Nanobody variants against a bacterial ParB/Sulfiredoxin domain-containing protein

Target sequence: MEQKYQIGTISGKIIWDVEKIQKDISQYVIKEYNTFQLLEENPFYGNEQYAMSTDISIPLIVVELKKGKEKLIDGNHRLFKANKSGHKTIAAHYLSEEEHKKYIVEYDEKLYEKIVEEF

Starting nanobody sequence: QVQLVESGGGSVQAGGSLRLSCAASGSISNIQMLGWFRQAPGKEREGVAALYIFSGKTYYANSVKGRFTVSLDNAKNTVYLQMNSLKPEDTALYYCAALVYRDDGGRIFRLEFYWGQGTQVTVSA

Here is the predicted structure of the unmutated complex.
């Protein structure tokens, strides 16, 4: 089953095809992030027990929603585990605003801009 | 899994006020947003106001900004819409909505809207 990630506001949803990003993942640079800060900016709502079983050596995926605004779209469980386990930094692949949009299911520019502003 | 029940609708003269309530129950721990939509006859449903649970940020449609206020009573899991300076154009069926994350199989890959049944607001000239 294909992996997808979603964000939403009162205006609707943005849905990324994460499986497709993973197939292309070697094209995208890896950045180091402060684990605590990234978790504060991307709060965890998942299953904590399951998160502790994940492999934190696999880089996360972070996208640039707009200039100065980033979003974690893959690795929420790994980030939680890394923080709980005392890891101060964590690696993530980074996709620029132009790079990640091609992986958005049914991309609509006006809806994207509206959701990113509201998010 | 999330149930939303609205109340507080009614009829009021232009310039009046109403307060809508929406009680949330069920699996409410993963609610990301509580908000209000409205639908007037012959029109599409539109977002009116929202409160984002983690950030505390609020959203208001331009047509209601400065007149409507969204708020939350955490103890009662109830979101309110205070509607002041009401206009005939505010006449609509008002729906409470929740945006809920689901963690399925160790992934967060579903984000679902849940809707109430609606409460009617009628504003006479």
């Amino acid at each position: 089953m294909e992996q997808k990630y979603q964000i939403g506001t009162i205006s609707g949803k943005i849905i990324w095809d994460v499986e497709k990003i993973q197939k292309d993942i070697s094209q995208y640079v890896i950045k180091e992030y402060n684990t605590f800060q990234l978790l504060e900016e991307n709060p965890f709502y998942g299953n904590e027990q399951y998160a502790m079983s994940t492999d934190i050596s696999i880089p996360l995926i972070v996208v640039e929603l707009k200039k100065g605004k980033e979003k974690l779209i893959d690795g929420n469980h790994r980030l939680f585990k890394a923080n709980k386990s005392g890891h101060k930094t964590i690696a993530a692949h980074y996709l620029s605003e132009e790079e990640h949009k091609k992986y958005i299911v049914e991309y609509d520019e006006k809806l994207y801009e509206k959701i990113v502003e509201e998010f | 899994q999330v149930q939303l029940v609205e109340s507080g609708g009614g009829s009021v003269q232009a310039g009046g006020s109403l307060r809508l309530s929406c009680a949330a129950s069920g699996s409410i721990s993963n609610i990301q947003m509580l908000g209000w939509f409205r639908q007037a006859p012959g029109k599409e449903r539109e977002g009116v106001a929202a409160l984002y649970i983690f950030s505390g940020k609020t959203y208001y449609a331009n047509s209601v900004k400065g007149r409507f206020t969204v708020s939350l009573d955490n103890a009662k899991n109830t979101v309110y819409l205070q509607m002041n300076s009401l206009k005939p154009e505010d006449t609509a069926l008002y729906y409470c909505a929740a945006l809920v994350y689901r963690d399925d199989g160790g992934r967060i890959f579903r984000l679902e809207f849940y809707w109430g049944q609606g409460t009617q607001v009628t504003v006479s000239a």

The site on this ParB/Sulfiredoxin domain-containing protein took in the N-terminal stretch from M1 to K13, the segment from E40 to N47, K69, H77 and the C-terminal residues E117 to F119. Residues are numbered sequentially along each chain, without an antibody numbering scheme. All structures and outcomes here came from prediction, and no affinity was measured. Every edit was made in the nanobody, and each variant was compared with the parent sequence, meaning the best design up to that point.

M33L/F54A changed CDR1 residue M33, which rested on target I10, and CDR2 residue F54, which lay against target P43. The pair was expected to leave affinity about the same and was not kept. L33 shifted to target T9, A54 only grazed target Y45, and nanobody K57 gained a hydrogen bond to the backbone of target E118. A large ring at position 54 seemed dispensable, although the new contacts may have masked a loss.

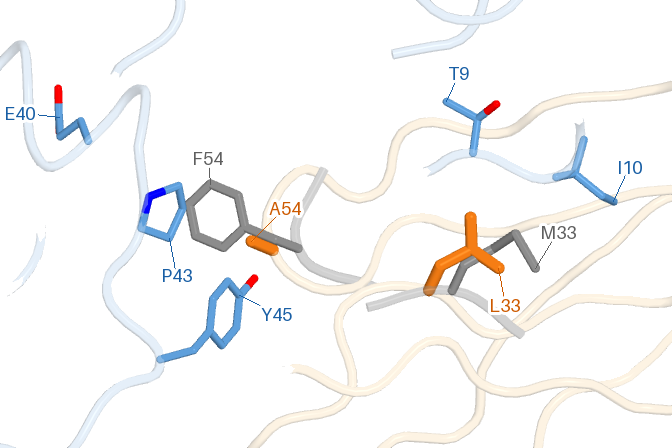
M33L/F54A near target T9, I10, P43 and Y45, with old side chains in gray, new ones in orange and target residues in blue. Dashes in these pictures mark polar contacts in a single prediction; some don't hold up in repeat predictions, and the text doesn't count them.

F109Y added a hydroxyl to a CDR3 ring that brushed target K4 and Q6. No appreciable change in affinity was expected, and the parent sequence stayed. Y109 settled against target Y5, F44, G46, N76 and H77, so a broader footprint did not by itself make a better design.

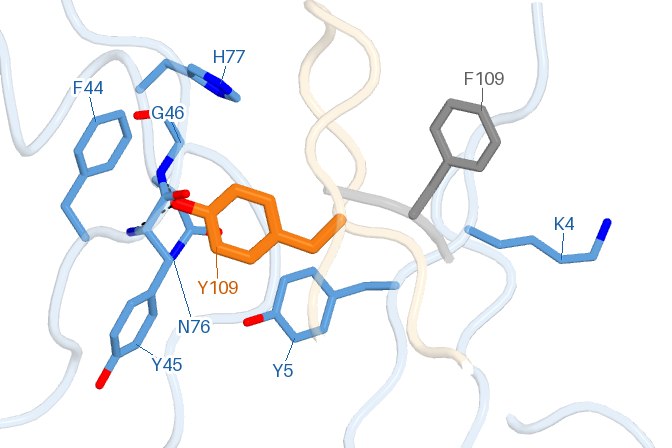
F109Y among target K4, Y5, F44, G46, N76 and H77.

G105H/R110M altered two CDR3 residues with only faint contacts, G105 to target Y50 and R110 to target Q6. Affinity was expected to hold roughly steady, and neither edit was retained. H105 leaned on target Y50 and hydrogen bonded to it through its backbone, M110 stayed marginal, and nanobody F109 formed a backbone-to-backbone bond with target K4. These additions were perhaps too peripheral to matter.

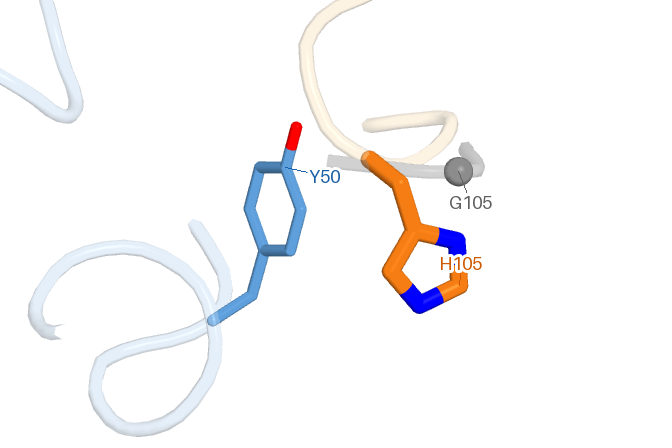
G105H beside target Y50.

D103N/G106N also lay in CDR3. D103 sat against target G46 and hydrogen bonded to target H77 and the backbone of target N47, while the backbone of G106 bonded to the same histidine. This variant was expected to reduce affinity and was set aside. N106 kept its backbone bond and reached target Y50, and nanobody I108 met target M1, but N103 lost its hydrogen bonds. Removing the carboxylate, a stronger acceptor than an amide, was a likely cause, though neither edit was tried alone.

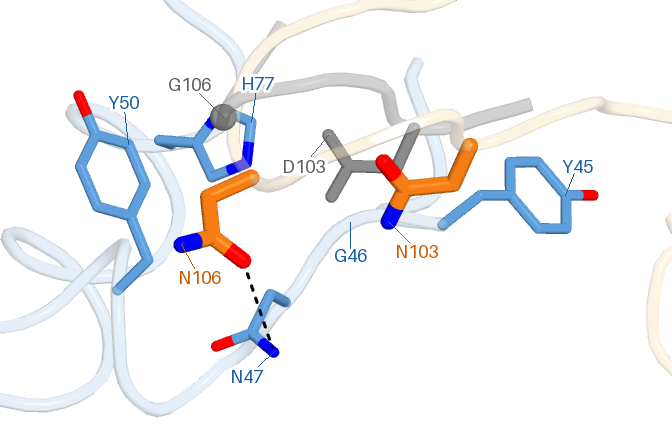
D103N/G106N with target Y45, G46, N47, Y50 and H77.

L99E/Y101H replaced CDR3 residue L99, which covered target G8, and Y101, which lay on target Y45 and hydrogen bonded to the backbone of target Q6. A large reduction in affinity was expected, and the edits were dropped. The nanobody could no longer be placed on the target with confidence. Burying a charge over the glycine or shortening the aromatic side chain could each have been responsible.

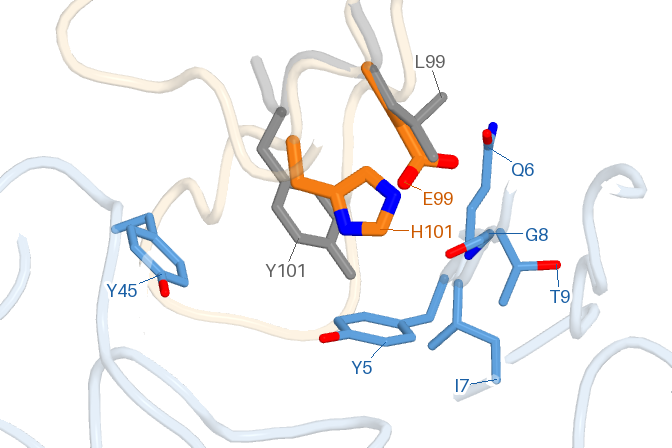
L99E/Y101H laid onto the parent's pose, near target Q6, I7, G8 and Y45.

Y52M/F54V exchanged two aromatics in CDR2. Y52 pressed on target T9 and hydrogen bonded to the backbone of target I10, and F54 touched target P43. Together the edits were expected to enhance affinity, and the variant became the parent sequence. M52 gave up the hydrogen bond but stayed on target T9, and V54 still reached target P43. Nanobody Q32 gained a bond to the backbone of target G8, and nanobody I108 contacted target M1. The smaller hydrophobic side chains may have let the loops seat more closely, but their separate contributions were unknown.

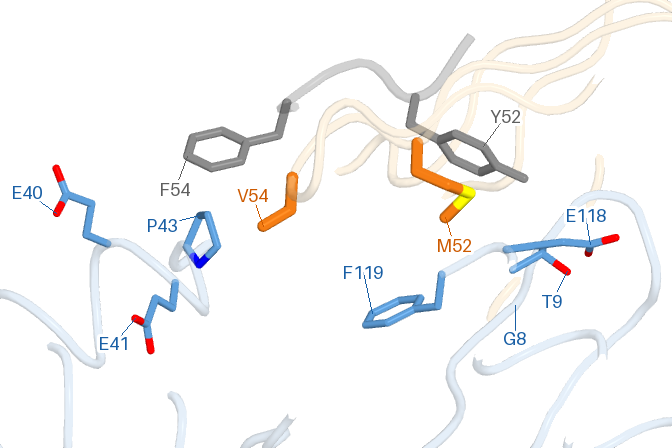
Y52M/F54V with target G8, T9, P43, E118 and F119.

K57N/D103E combined a CDR2 edit with one in CDR3. K57 hydrogen bonded to the backbone of target E117 but sat close to the like charge of target K69, and D103 engaged target G46, N47 and H77. Enhanced affinity was expected, so both edits were carried forward. N57 bonded to the backbone of target F119, while E103 preserved the aspartate's hydrogen bonds and lay more fully against target N47. Nanobody Q32 traded its bond to target G8 for one to target Y45, Y101 bonded to target Y5, and I108 left target M1. Relief of charge repulsion and the longer reach of glutamate were both plausible reasons.

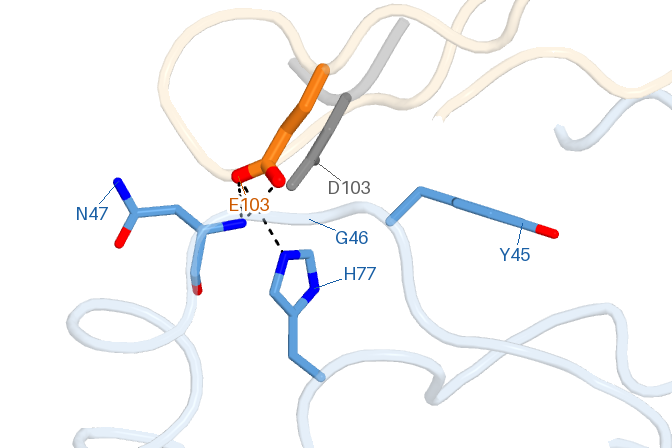
D103E with target Y45, G46, N47 and H77.

R107L/R110L swapped two CDR3 arginines for leucine. R107 skimmed target Y50 and H77, and R110 had no consistent partner. The variant was expected to reduce affinity sharply and was discarded. No reliable binding arrangement emerged, which such sparse contacts did not explain. The arginines may have supported the loop's shape or its charge balance against an acidic target.

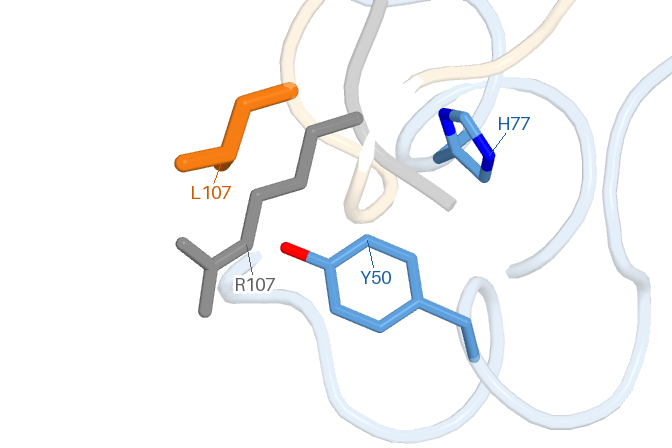
R107L near target Y50 and H77.

Y59S removed a CDR2 ring that lay across target I10 and E118. This single edit was expected to enhance affinity and joined the parent sequence. S59 touched only target E118, nanobody I108 returned to target M1, and Q32 lost its hydrogen bond to target Y45. Since the design improved with less contact at this position, the tyrosine may have been crowding the target's C-terminal end.

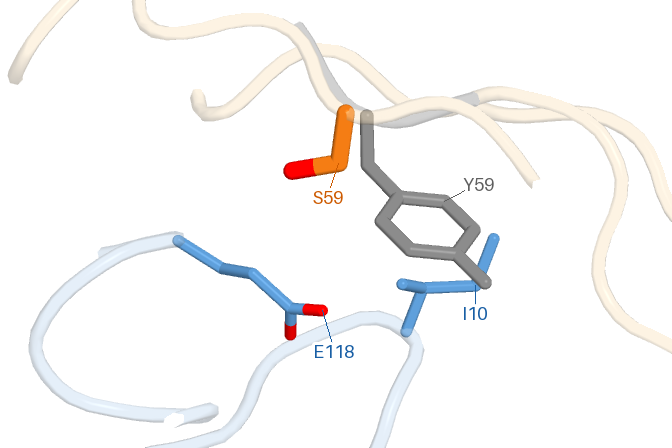
Y59S beside target I10 and E118.

I28T/F113W changed a CDR1 residue and a CDR3 residue, neither in regular contact with the target. Expected affinity was essentially unchanged, and the edits were left out. T28 remained clear of the target, W113 just reached target T9, and nanobody E103 rested on target G46. Both edited positions probably lay too far out to contribute much.

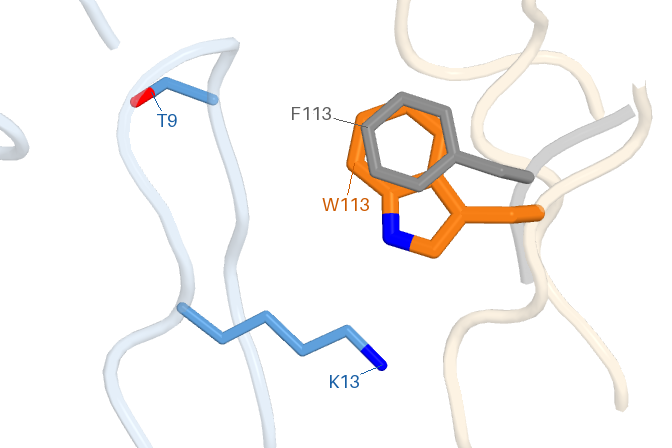
F113W near target T9 and K13.

M52D put an acid in place of the CDR2 methionine, which now lay against target T9 and F119. It was expected to reduce affinity greatly, and M52 was kept. The complex had no dependable predicted arrangement. Tyrosine and methionine both offered nonpolar surface here, whereas aspartate would probably have been short, costly to bury and repelled by nearby target E118.

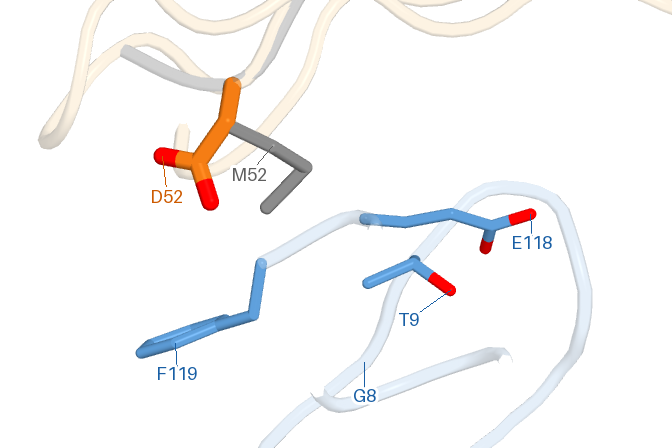
M52D laid onto the parent's pose, near target G8, T9, E118 and F119.

S55L/R110D changed CDR2 residue S55, which grazed target F119, and CDR3 residue R110, which grazed target Q6. A steep fall in affinity was expected, and the parent sequence stood. L55 found no steady partner and D110 remained marginal, but the damage spread. Nanobody A50 came off target I10, M52 came off target T9, and E103 lost its bond to target H77. Either edit might have shifted the loops. Methionine had been tolerated at position 110, so a simple need for arginine there seemed unlikely.

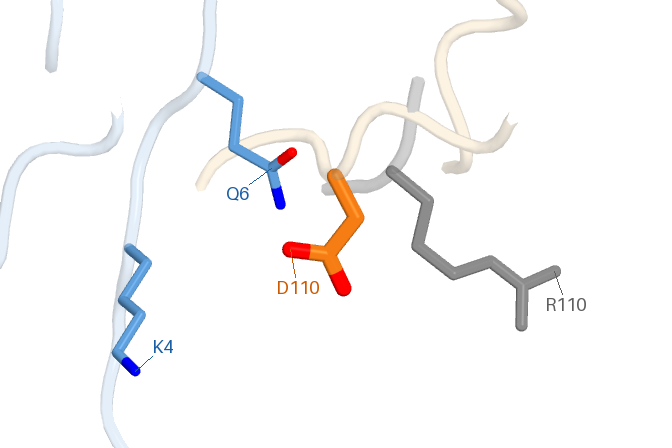
R110D near target K4 and Q6.

S59Y/F109Y restored the CDR2 tyrosine in place of a serine touching target E118, and revisited F109, which brushed target Q3, K4 and Q6. The combination was expected to reduce affinity and was not adopted. Y59 stayed on target E118, while Y109 lay against target Y5, N76 and H77 and hydrogen bonded to the histidine. Nanobody Q32 also regained its bond to target Y45. The earlier single edits pointed to Y59 as the likelier cause, since removing it had helped and F109Y had been neutral in the starting sequence.

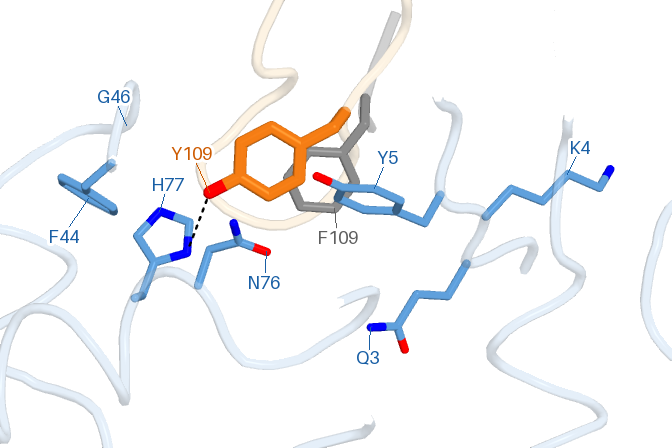
F109Y among target Q3, K4, Y5, N76 and H77.

L111F enlarged a CDR3 residue that nestled against target Q6 and I7 and used its backbone to hydrogen bond to target Q6 and K13. This edit alone was expected to reduce affinity substantially, so leucine stayed. F111 kept the contacts with target Q6 and I7 but lost the bond to target K13, and nanobody R107 replaced I108 at target M1. The rigid ring probably pushed the loop's backbone out of position.

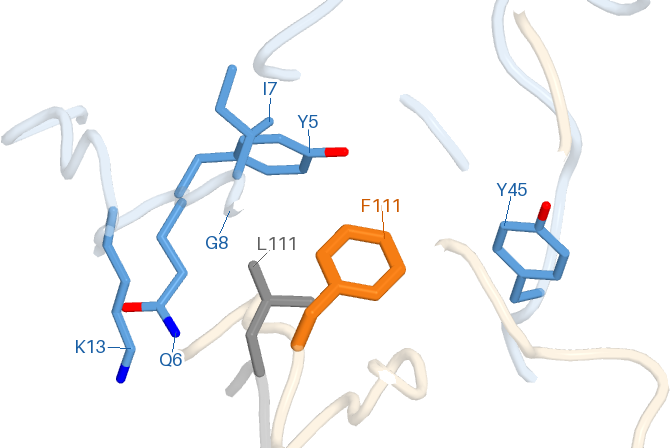
L111F with target Q6, I7, G8 and K13.

L99E/E103L placed an acid at the CDR3 leucine over target G8 and a leucine at the glutamate bonded to target H77. Affinity was expected to be much reduced, and neither edit was kept. Both new residues still touched those partners, but L103 could not make the side-chain hydrogen bond. Nanobody M33 also lost target I10, and L111 lost its bond to target K13. The result fitted a preference for a nonpolar residue at 99 and an acid at 103, without showing which mattered more.

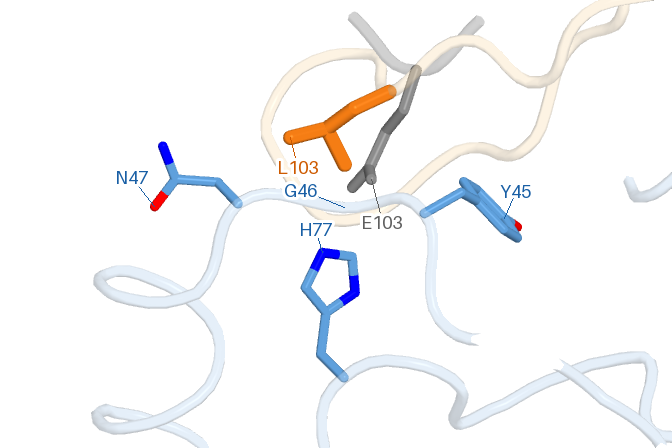
E103L with target Y45, G46, N47 and H77.

V54P introduced proline at the CDR2 valine resting on target P43. A large loss of affinity was expected, and valine was retained. P54 made no lasting contact with the target, though nanobody E103 touched target G46. Alanine had also given up target P43 without harm, alongside M33L, so proline's constraint on the loop backbone was a likelier explanation than the missing contact.

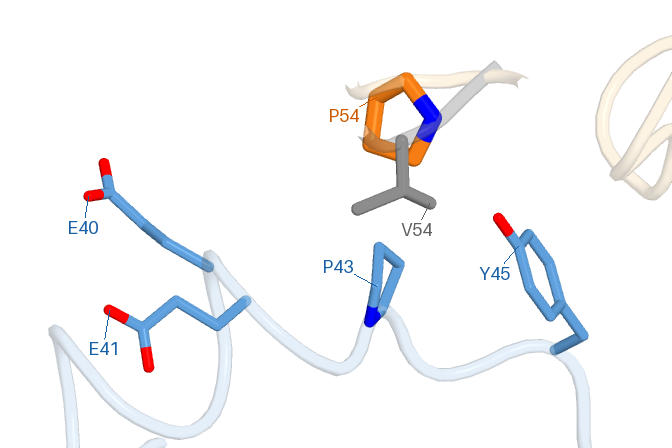
V54P near target E40, E41, P43 and Y45.

The best design overall carried Y52M/F54V/K57N/Y59S/D103E. It had a confidently predicted interface, and its edits were expected to enhance affinity greatly over the starting nanobody.

Final nanobody sequence: QVQLVESGGGSVQAGGSLRLSCAASGSISNIQMLGWFRQAPGKEREGVAALMIVSGNTSYANSVKGRFTVSLDNAKNTVYLQMNSLKPEDTALYYCAALVYREDGGRIFRLEFYWGQGTQVTVSA

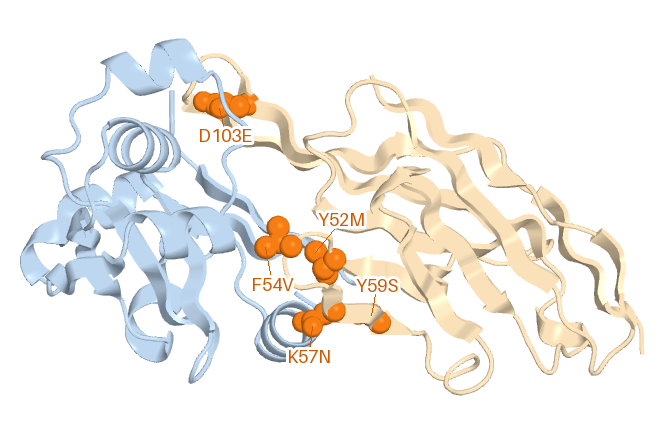
The whole final complex, with the target in pale blue, the nanobody in pale orange and side chains that differ from the start as orange spheres.

The predictions favored a mostly nonpolar surface over the target's N-terminal stretch. Nanobody M33, F37 and A50 surrounded target I10, M52 covered target T9 and F119, and L99 covered target G8. L111 fitted against target Q6 and I7, with its backbone bonded to target Q6 and K13. Nanobody N30, Q32 and Y101 gathered around target Y45, and an acid at 103, glutamate in the best design, bonded to target H77. In CDR2 the predictions favored modest side chains, with valine at 54 on target P43, neutral asparagine at 57 near target K69 and F119, and serine at 59 on target E118.

Single edits argued against aspartate at nanobody position 52, proline at 54, tyrosine at 59 and phenylalanine at 111. Paired edits cautioned, less decisively, against glutamate at 99, loss of the acid at 103, and the combinations R107L/R110L and S55L/R110D. Extra contacts from nanobody positions 105, 109 and 113 brought no predicted gain.